# Fitting a nanobody to thiamine-phosphate pyrophosphorylase

How do you grip a surface that is acidic in one place, greasy in the next, and offers bare backbone just beyond? That is the problem posed by this site on an alphaproteobacterial thiamine-phosphate pyrophosphorylase, where a helix lies beside a strand. Our binder is a nanobody. Every structure here is predicted, and the effect of each mutation is inferred from how a model rates the interface, not measured.

Target sequence: MKLDPFYLIVDNADWVERLVPLGIKLIQLRMKNKNIEIINHHIKRAKNICDKFGAQLVINDYWKIAIDEKCDFIHLGQEDLCNADIPAIRKNGIKFGLSTHDEHELDISMSVSPEYIALGPIYPTILKK

Starting nanobody: EVQLVESGGGLVQPGGSLRLSCAASDYLSNIAVVGWYRQAPGKGREFVAAIYSSGRTNYADSVKGRFTISRDNSKNTVYLQMNSLRAEDTAVYYCAALLKTRGSVLYWGQGTQVTVSS

Backbone model:
């Protein structure tokens, strides 16, 4: 699987509904500090518009909702990975990407074979040549 | 983008040894980590070993003490030395690389067959 080089991250479905019809092909919905009912509502809206236009939606953190709403791609941080039911995610055909901040997190990430690994500040500050 | 070509697979008896090679189309200094994975028929892909740009290595428990991952930066090649091979090690072996870029996907080789048969 190849990721579109334009990978946008937005914090609500209004942005997804605005940007996807304009040609955005890869978009992450990243919602913070919101109640689950609101998050579910936004995920449903985002999935609907992404399905309509053939864009890839990525759901940040909320893997249980992604399973329930039949999303097929999520993004997890290391804390969420630690608490996630990875077998259930894979059983439901959900692909995932991971954030990593050091080589120990890379060890964990390599062991679970994600679709992609985001190398946050690793190389400017942690990994040396 | 990087291309990876595995070689060195073959048929070997239990207890034997093989050395796999993974030649990269980019300098190893541009690659954050090179890993080896394997996939037996009807099974999922399994992590085997990784070597980081720092030189640090990591191994799956099932291969520790038997397999050694190493590299030659002048040849842009990563090696997997496999000793004390067992029937359970039979699989297609893939190398994978993660570039030193933000949001890198894993790049995969086409694989090389290793068959351990008595």
């Amino acid at each position: 699987m190849k990721l579109d080089p334009f990978y946008l991250i937005v914090d609500n479905a209004d942005w997804v509904e605005r940007l996807v019809p304009l040609g955005i092909k890869l978009i992450q919905l990243r919602m913070k500090n919101k109640n689950i009912e609101i998050i579910n509502h936004h995920i449903k809206r985002a999935k609907n518009i992404c399905d309509k236009f053939g864009a890839q939606l990525v759901i940040n953190d909320y893997w249980k909702i992604a399973i329930d709403e039949k999303c097929d791609f999520i993004h997890l941080g290391q804390e969420d990975l630690c608490n996630a039911d990875i077998p259930a995610i894979r059983k439901n055909g959900i692909k995932f990407g991971l954030s990593t901040h050091d080589e120990h997190e890379l060890d964990i990430s390599m062991s679970v074979s994600p679709e992609y690994i985001a190398l946050g500040p690793i190389y400017p500050t942690i990994l040396k040549k | 983008e990087v291309q990876l070509v595995e070689s060195g697979g073959g048929l070997v008896q239990p207890g034997g040894s093989l050395r796999l090679s993974c030649a990269a189309s980019d300098y190893l200094s541009n690659i954050a980590v090179v890993g080896w994975y394997r996939q037996a028929p009807g099974k999922g892909r399994e992590f085997v070993a990784a070597i980081y740009s720092s030189g640090r290595t990591n191994y799956a428990d099932s291969v520790k003490g038997r397999f050694t991952i190493s590299r030659d930066n002048s040849k842009n090649t990563v090696y997997l030395q496999m000793n004390s091979l067992r029937a359970e090690d039979t699989a297609v072996y893939y190398c994978a690389a993660l570039l030193k870029t933000r949001g890198s996907v894993l790049y995969w080789g086409q694989g090389t067959q290793v068959t351990v048969s008595s």

Numbering runs sequentially along each chain, without an antibody scheme. At the outset, the nanobody's CDR2 loop meets Glu103 and Asp107 on the target helix, CDR1 and the framework cover target Met110, and CDR3 pairs with the strand at target Ile117. Mutated residues are always the nanobody's. We compare each variant with the reference, the best design so far.

## K100G/G103Q

In CDR3, Lys100 grazes target Leu119, and Gly103 lies loosely along target residues 117 to 119. The variant comes out level in the prediction, so the reference stays. Gln103 packs against target Tyr7 and Ala118, and nanobody Arg102 gains a backbone hydrogen bond to target Leu119, without net benefit.

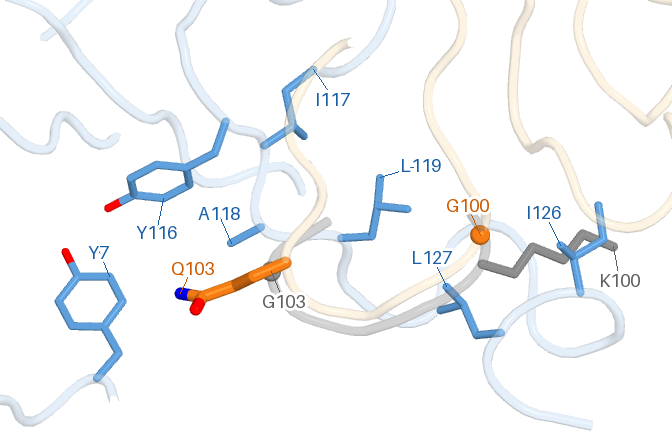
G103Q and K100G near target Tyr7, Ala118 and Leu119, with old side chains gray, new ones orange and target residues blue. Throughout, dashed lines are the polar contacts of just the one model drawn; the text goes by what most predictions agree on, which may be fewer bonds.

## R56Q/L98F

Arg56 in CDR2 forms salt bridges with target Glu103 and Asp107, while Leu98 in CDR3 rests on target Ile117 and Leu119. This pair falls behind, and the model cannot place the nanobody reliably. Lost charge or added bulk could be responsible.

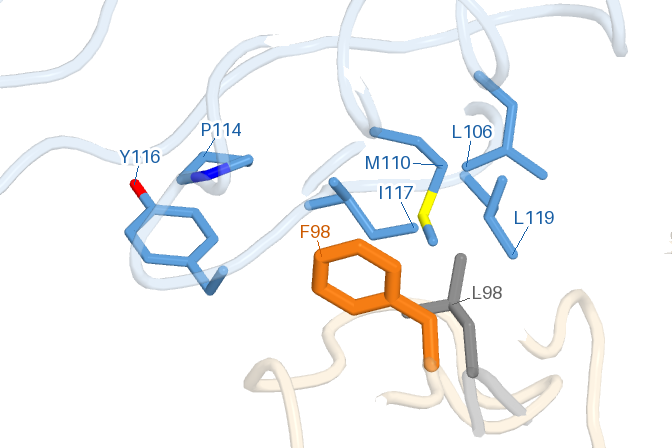
L98F near target Ile117 and Leu119.

## S53G

Ser53 sits in CDR2 without a consistent target contact. The prediction barely moves. Glycine makes no steady contact either, so the interface probably has little use for this side chain.

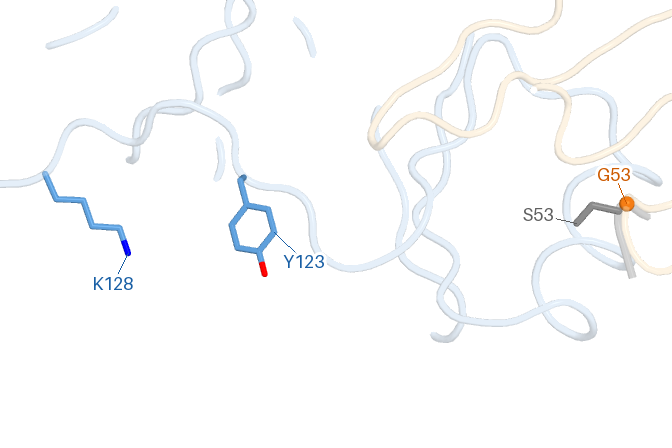
S53G with target Tyr123 and Lys128.

## Y52R/L106A

Tyr52 in CDR2 lies against target Glu103, Leu106 and Asp107, hydrogen bonding to the last. The nanobody's own Leu106, in CDR3, touches target Met110. Replacing both puts the variant behind, with no dependable pose. Two helix contacts change at once, so we cannot apportion the loss.

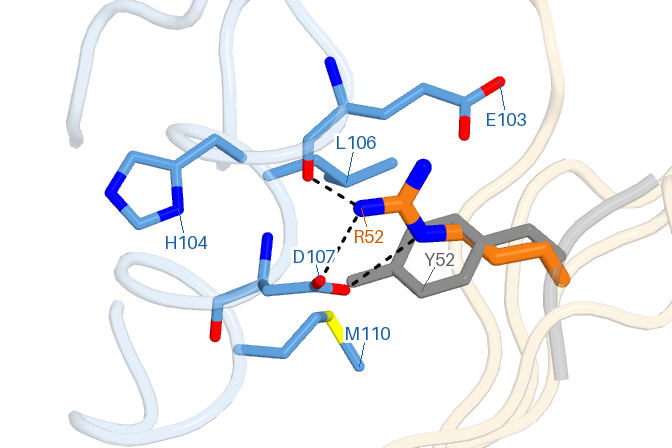
Y52R beside target Glu103, Leu106 and Asp107.

## Y52D

Now aspartate alone replaces the tyrosine lying on the helix. It comes out behind in the prediction, and the binding mode is uncertain. A short carboxylate plausibly loses the ring's packing while repelling the target's two acids.

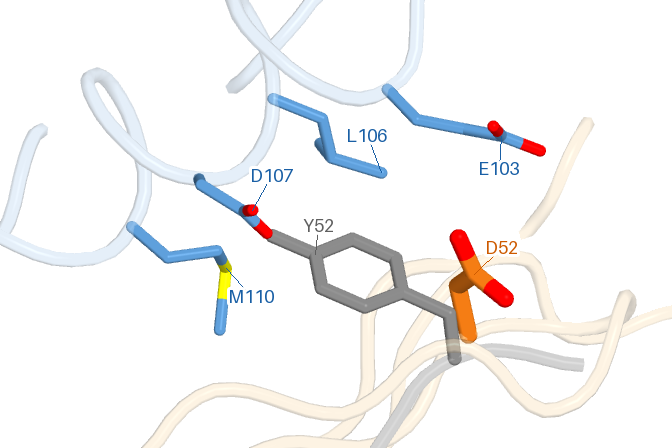
D52 in the Y52D variant, with target Glu103 and Asp107.

## S29W

Ser29 in CDR1 has no regular contact with the target. With tryptophan there, the prediction is essentially unchanged. Even this large ring finds no partner, presumably because the position is too distant.

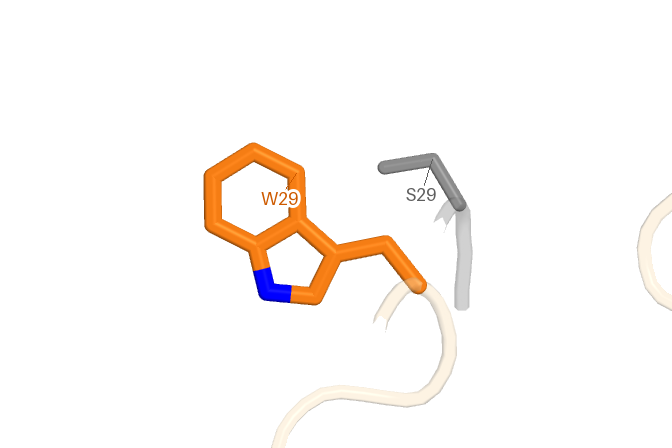
S29W, with no target residue close enough to draw.

## Y52F/L98P

These mutations remove the hydroxyl of Tyr52, next to target Asp107, and put proline where Leu98 meets the target strand. The variant trails the reference and has no trustworthy pose. Either a missing hydrogen bond or a constrained CDR3 could explain it.

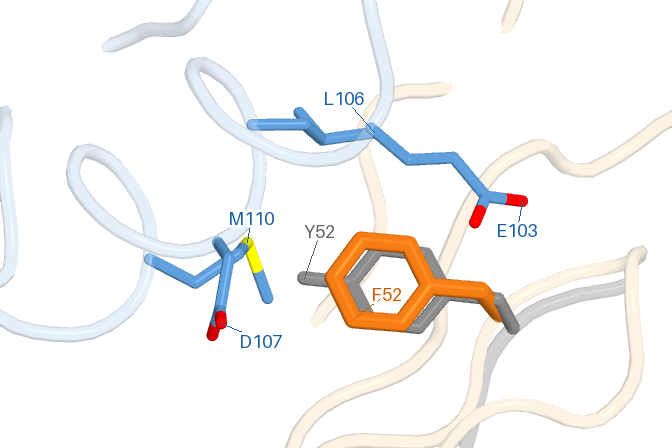
Y52F with target Glu103, Leu106 and Asp107.

## A32K

Ala32 in CDR1 only brushes target Leu119. Lysine comes out far ahead in the prediction and becomes the reference. It packs against target Leu106 and Leu119 and forms a salt bridge with target Glu103. Nanobody Arg102 also gains a backbone bond to target Leu119. The longer side chain probably fills space between helix and strand, though this variant cannot separate reach from charge.

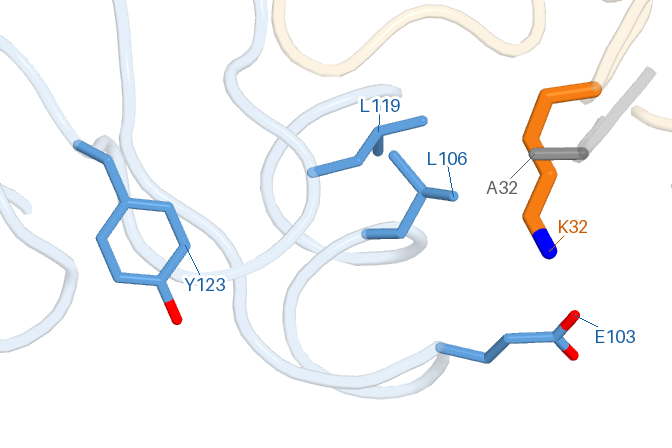
A32K among target Glu103, Leu106 and Leu119.

## G35N

Gly35 in CDR1 makes only glancing contact with target Met110. Asparagine finishes about even, and we keep the reference. It does pack on the methionine, but a polar amide may gain little against that greasy side chain.

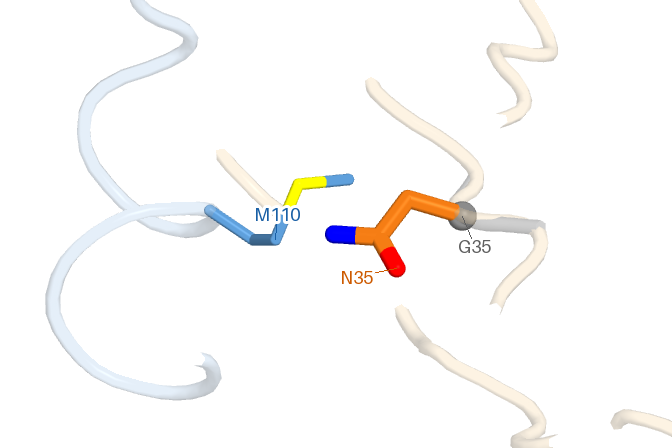
G35N beside target Met110.

## L99H/L106P

Leu99 in CDR3 skims target Leu119. Nanobody Leu106 now packs on target Met110, Ser113 and Pro114, and makes a backbone hydrogen bond with target Glu115. The prediction puts this variant behind. His99 remains peripheral, while Pro106 loses both the packing and the bond. Proline has no backbone NH to donate, making it the likelier cause, although the mutations are not separated.

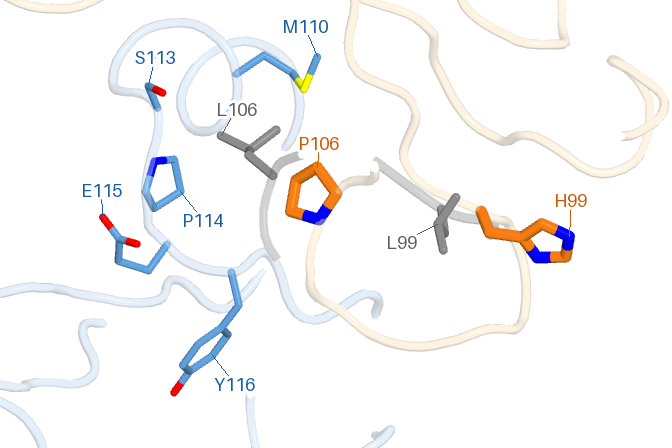
L106P and L99H, with target Met110 and Ser113 through Tyr116.

## L106F

Here only that leucine changes, at its seat between target Met110 and Glu115. Phenylalanine comes out behind. It packs on target Met110, Pro114 and Ile117, but the Glu115 bond disappears, as does the one from nanobody Arg102 to target Leu119. The ring may disturb CDR3's backbone pairing without supplying a replacement.

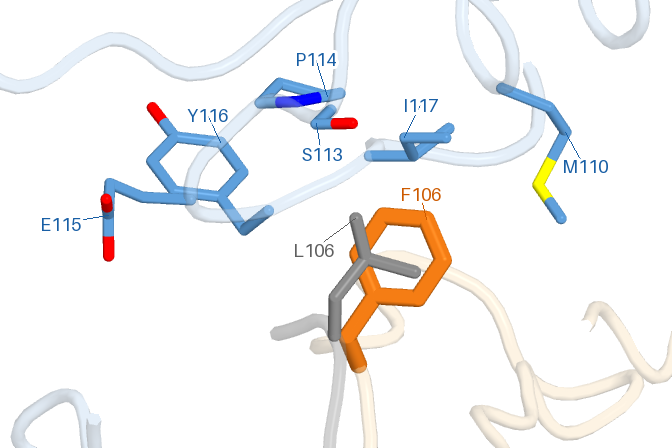
L106F among target Met110, Pro114, Glu115 and Ile117.

## L106Q

Next, a flexible amide takes the leucine's place against target Met110 and Pro114. The result is roughly a tie, leaving the reference in place. The pose shifts, and Gln106 hydrogen bonds to the backbone of target Ile117 through both its side chain and main chain. These bonds may offset the lost ones, including that of nanobody Arg102.

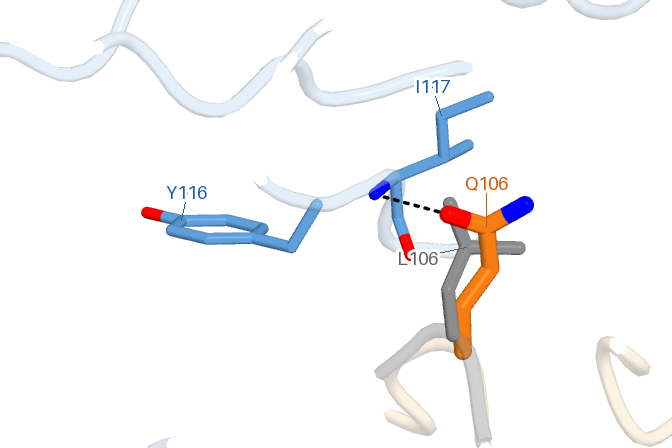
L106Q near target Tyr116 and Ile117, with the old binder laid onto the new pose.

## V33I/T101I

Val33 in CDR1 rests on target Met110, and Thr101 in CDR3 scarcely reaches target Leu119. The variant moves ahead in the prediction, and both mutations are carried forward. Ile33 spans target Leu106 and Met110, whereas Ile101 stays marginal. Fuller hydrophobic coverage of the helix is a reasonable guess, but neither mutation is tested alone. Notice that nanobody Lys32 loses its salt bridge despite the overall gain.

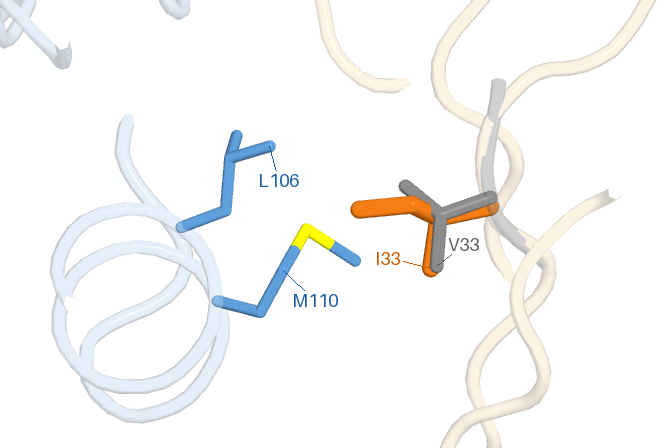
V33I against target Leu106 and Met110.

## Y52R

Tyr52 now hydrogen bonds to the backbones of target Glu103 and Asp107, as well as the Asp107 side chain. Arginine, introduced alone, lands behind the reference. It forms salt bridges with both acids, but loses the Asp107 backbone bond, and nanobody Arg56 loses its bridge to Glu103. The two arginines may be competing for the same partners.

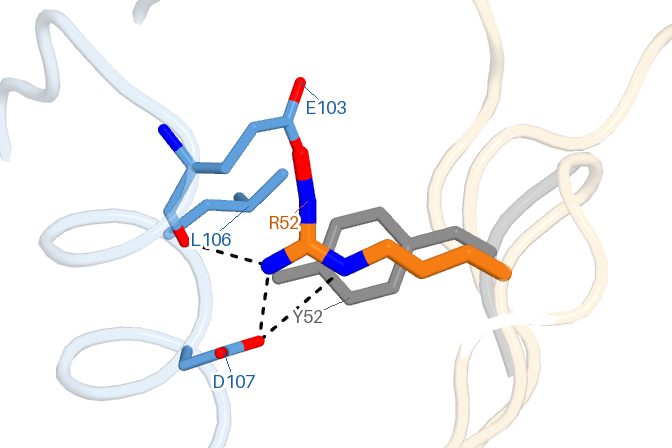
Y52R facing target Glu103, Leu106 and Asp107.

## Y52F

This time the ring stays on the helix, and only its hydroxyl, beside the target's acids, is removed. The variant comes out far behind in the prediction, with no credible pose. That one oxygen seems to anchor CDR2 through its hydrogen bonds.

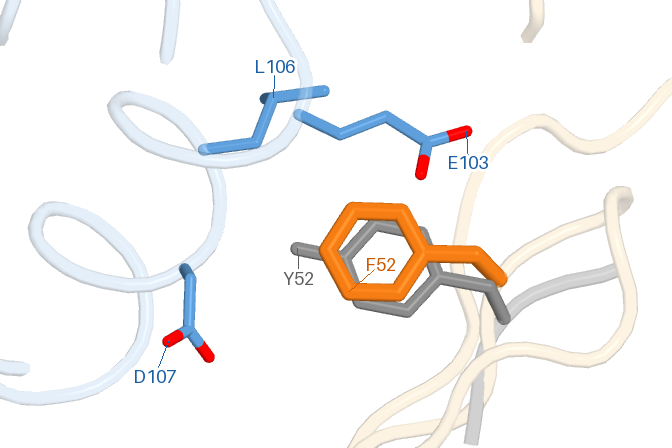
Y52F beside target Glu103, Leu106 and Asp107.

## L98E

Leu98 in the current reference packs on target Ile117. Glutamate drops the variant far behind, and the model no longer settles on a complex. Burying a charge against this hydrophobic patch is probably too costly.

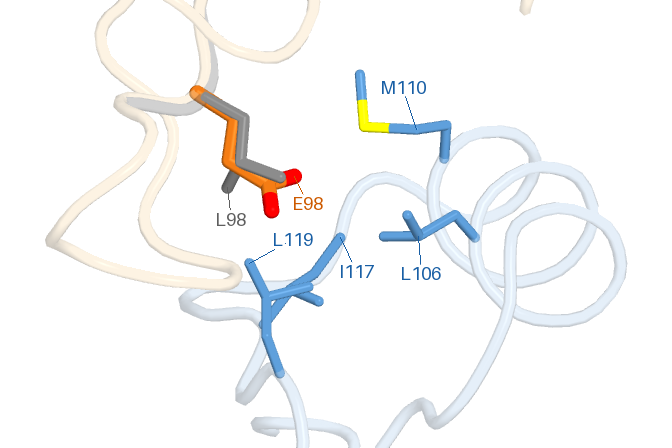
L98E near target Ile117 and Leu119, with the variant laid onto the earlier design's pose.

## G103I

Gly103 in CDR3 lightly touches target Leu3, Ile117 and Ala118. Isoleucine comes out ahead and joins the reference. It packs on target Tyr116 and Ala118, likely covering nonpolar surface that glycine leaves bare. The earlier glutamine also reached Ala118 without a gain, but it was polar and came with K100G.

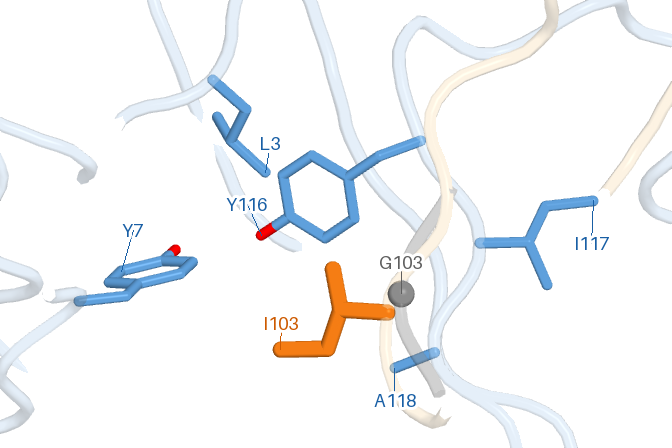
G103I near target Tyr116 and Ala118.

## K32L

By now, Lys32 has only a faint contact with target Leu106. Leucine leaves the prediction about where it was, so lysine stays. Leu32 packs on target Leu119, suggesting that size serves as well as charge in this background.

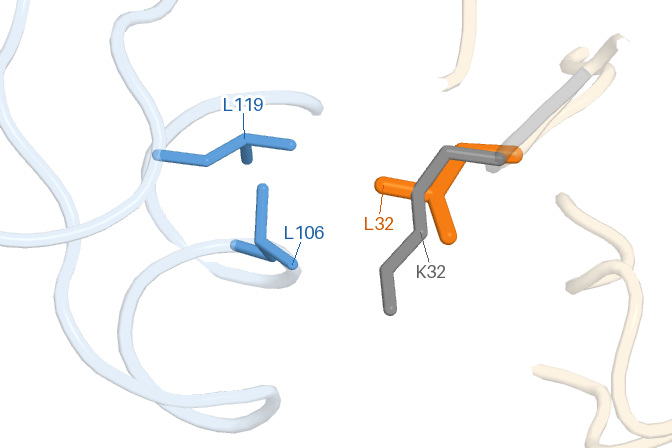
K32L with target Leu106 and Leu119.

## What this target wants

The best design carries A32K/V33I/T101I/G103I. It comes out far ahead of the starting nanobody in the prediction, with a confidently modelled interface.

Final nanobody: EVQLVESGGGLVQPGGSLRLSCAASDYLSNIKIVGWYRQAPGKGREFVAAIYSSGRTNYADSVKGRFTISRDNSKNTVYLQMNSLRAEDTAVYYCAALLKIRISVLYWGQGTQVTVSS

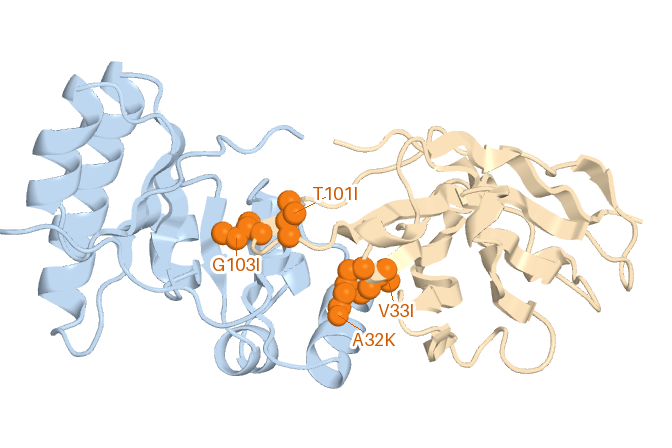
The final complex, with the target pale blue, the nanobody pale orange and the changed side chains as orange spheres.

At the target's acidic pair, Glu103 and Asp107, the predictions favor nanobody Tyr52 with its hydroxyl intact, alongside the salt bridges of Arg56. Phenylalanine, aspartate and arginine at 52 all fall behind.

Over the hydrophobic surface, they favor aliphatic side chains: Leu98 on target Ile117, Ile103 on target Tyr116 and Ala118, and probably Ile33 on target Leu106 and Met110. Nanobody position 32 appears to need more reach than alanine offers, from either lysine or leucine.

Along the strand, the favored design pairs the backbones of nanobody Arg102, Ser104 and Leu106 with target Leu119, Ile117 and Glu115, respectively. Position 106 tolerates glutamine, with a shifted pose. The predictions argue against phenylalanine there, probably proline too, and against a negative charge at 98, while the changes tried at 29, 35 and 53 offer little.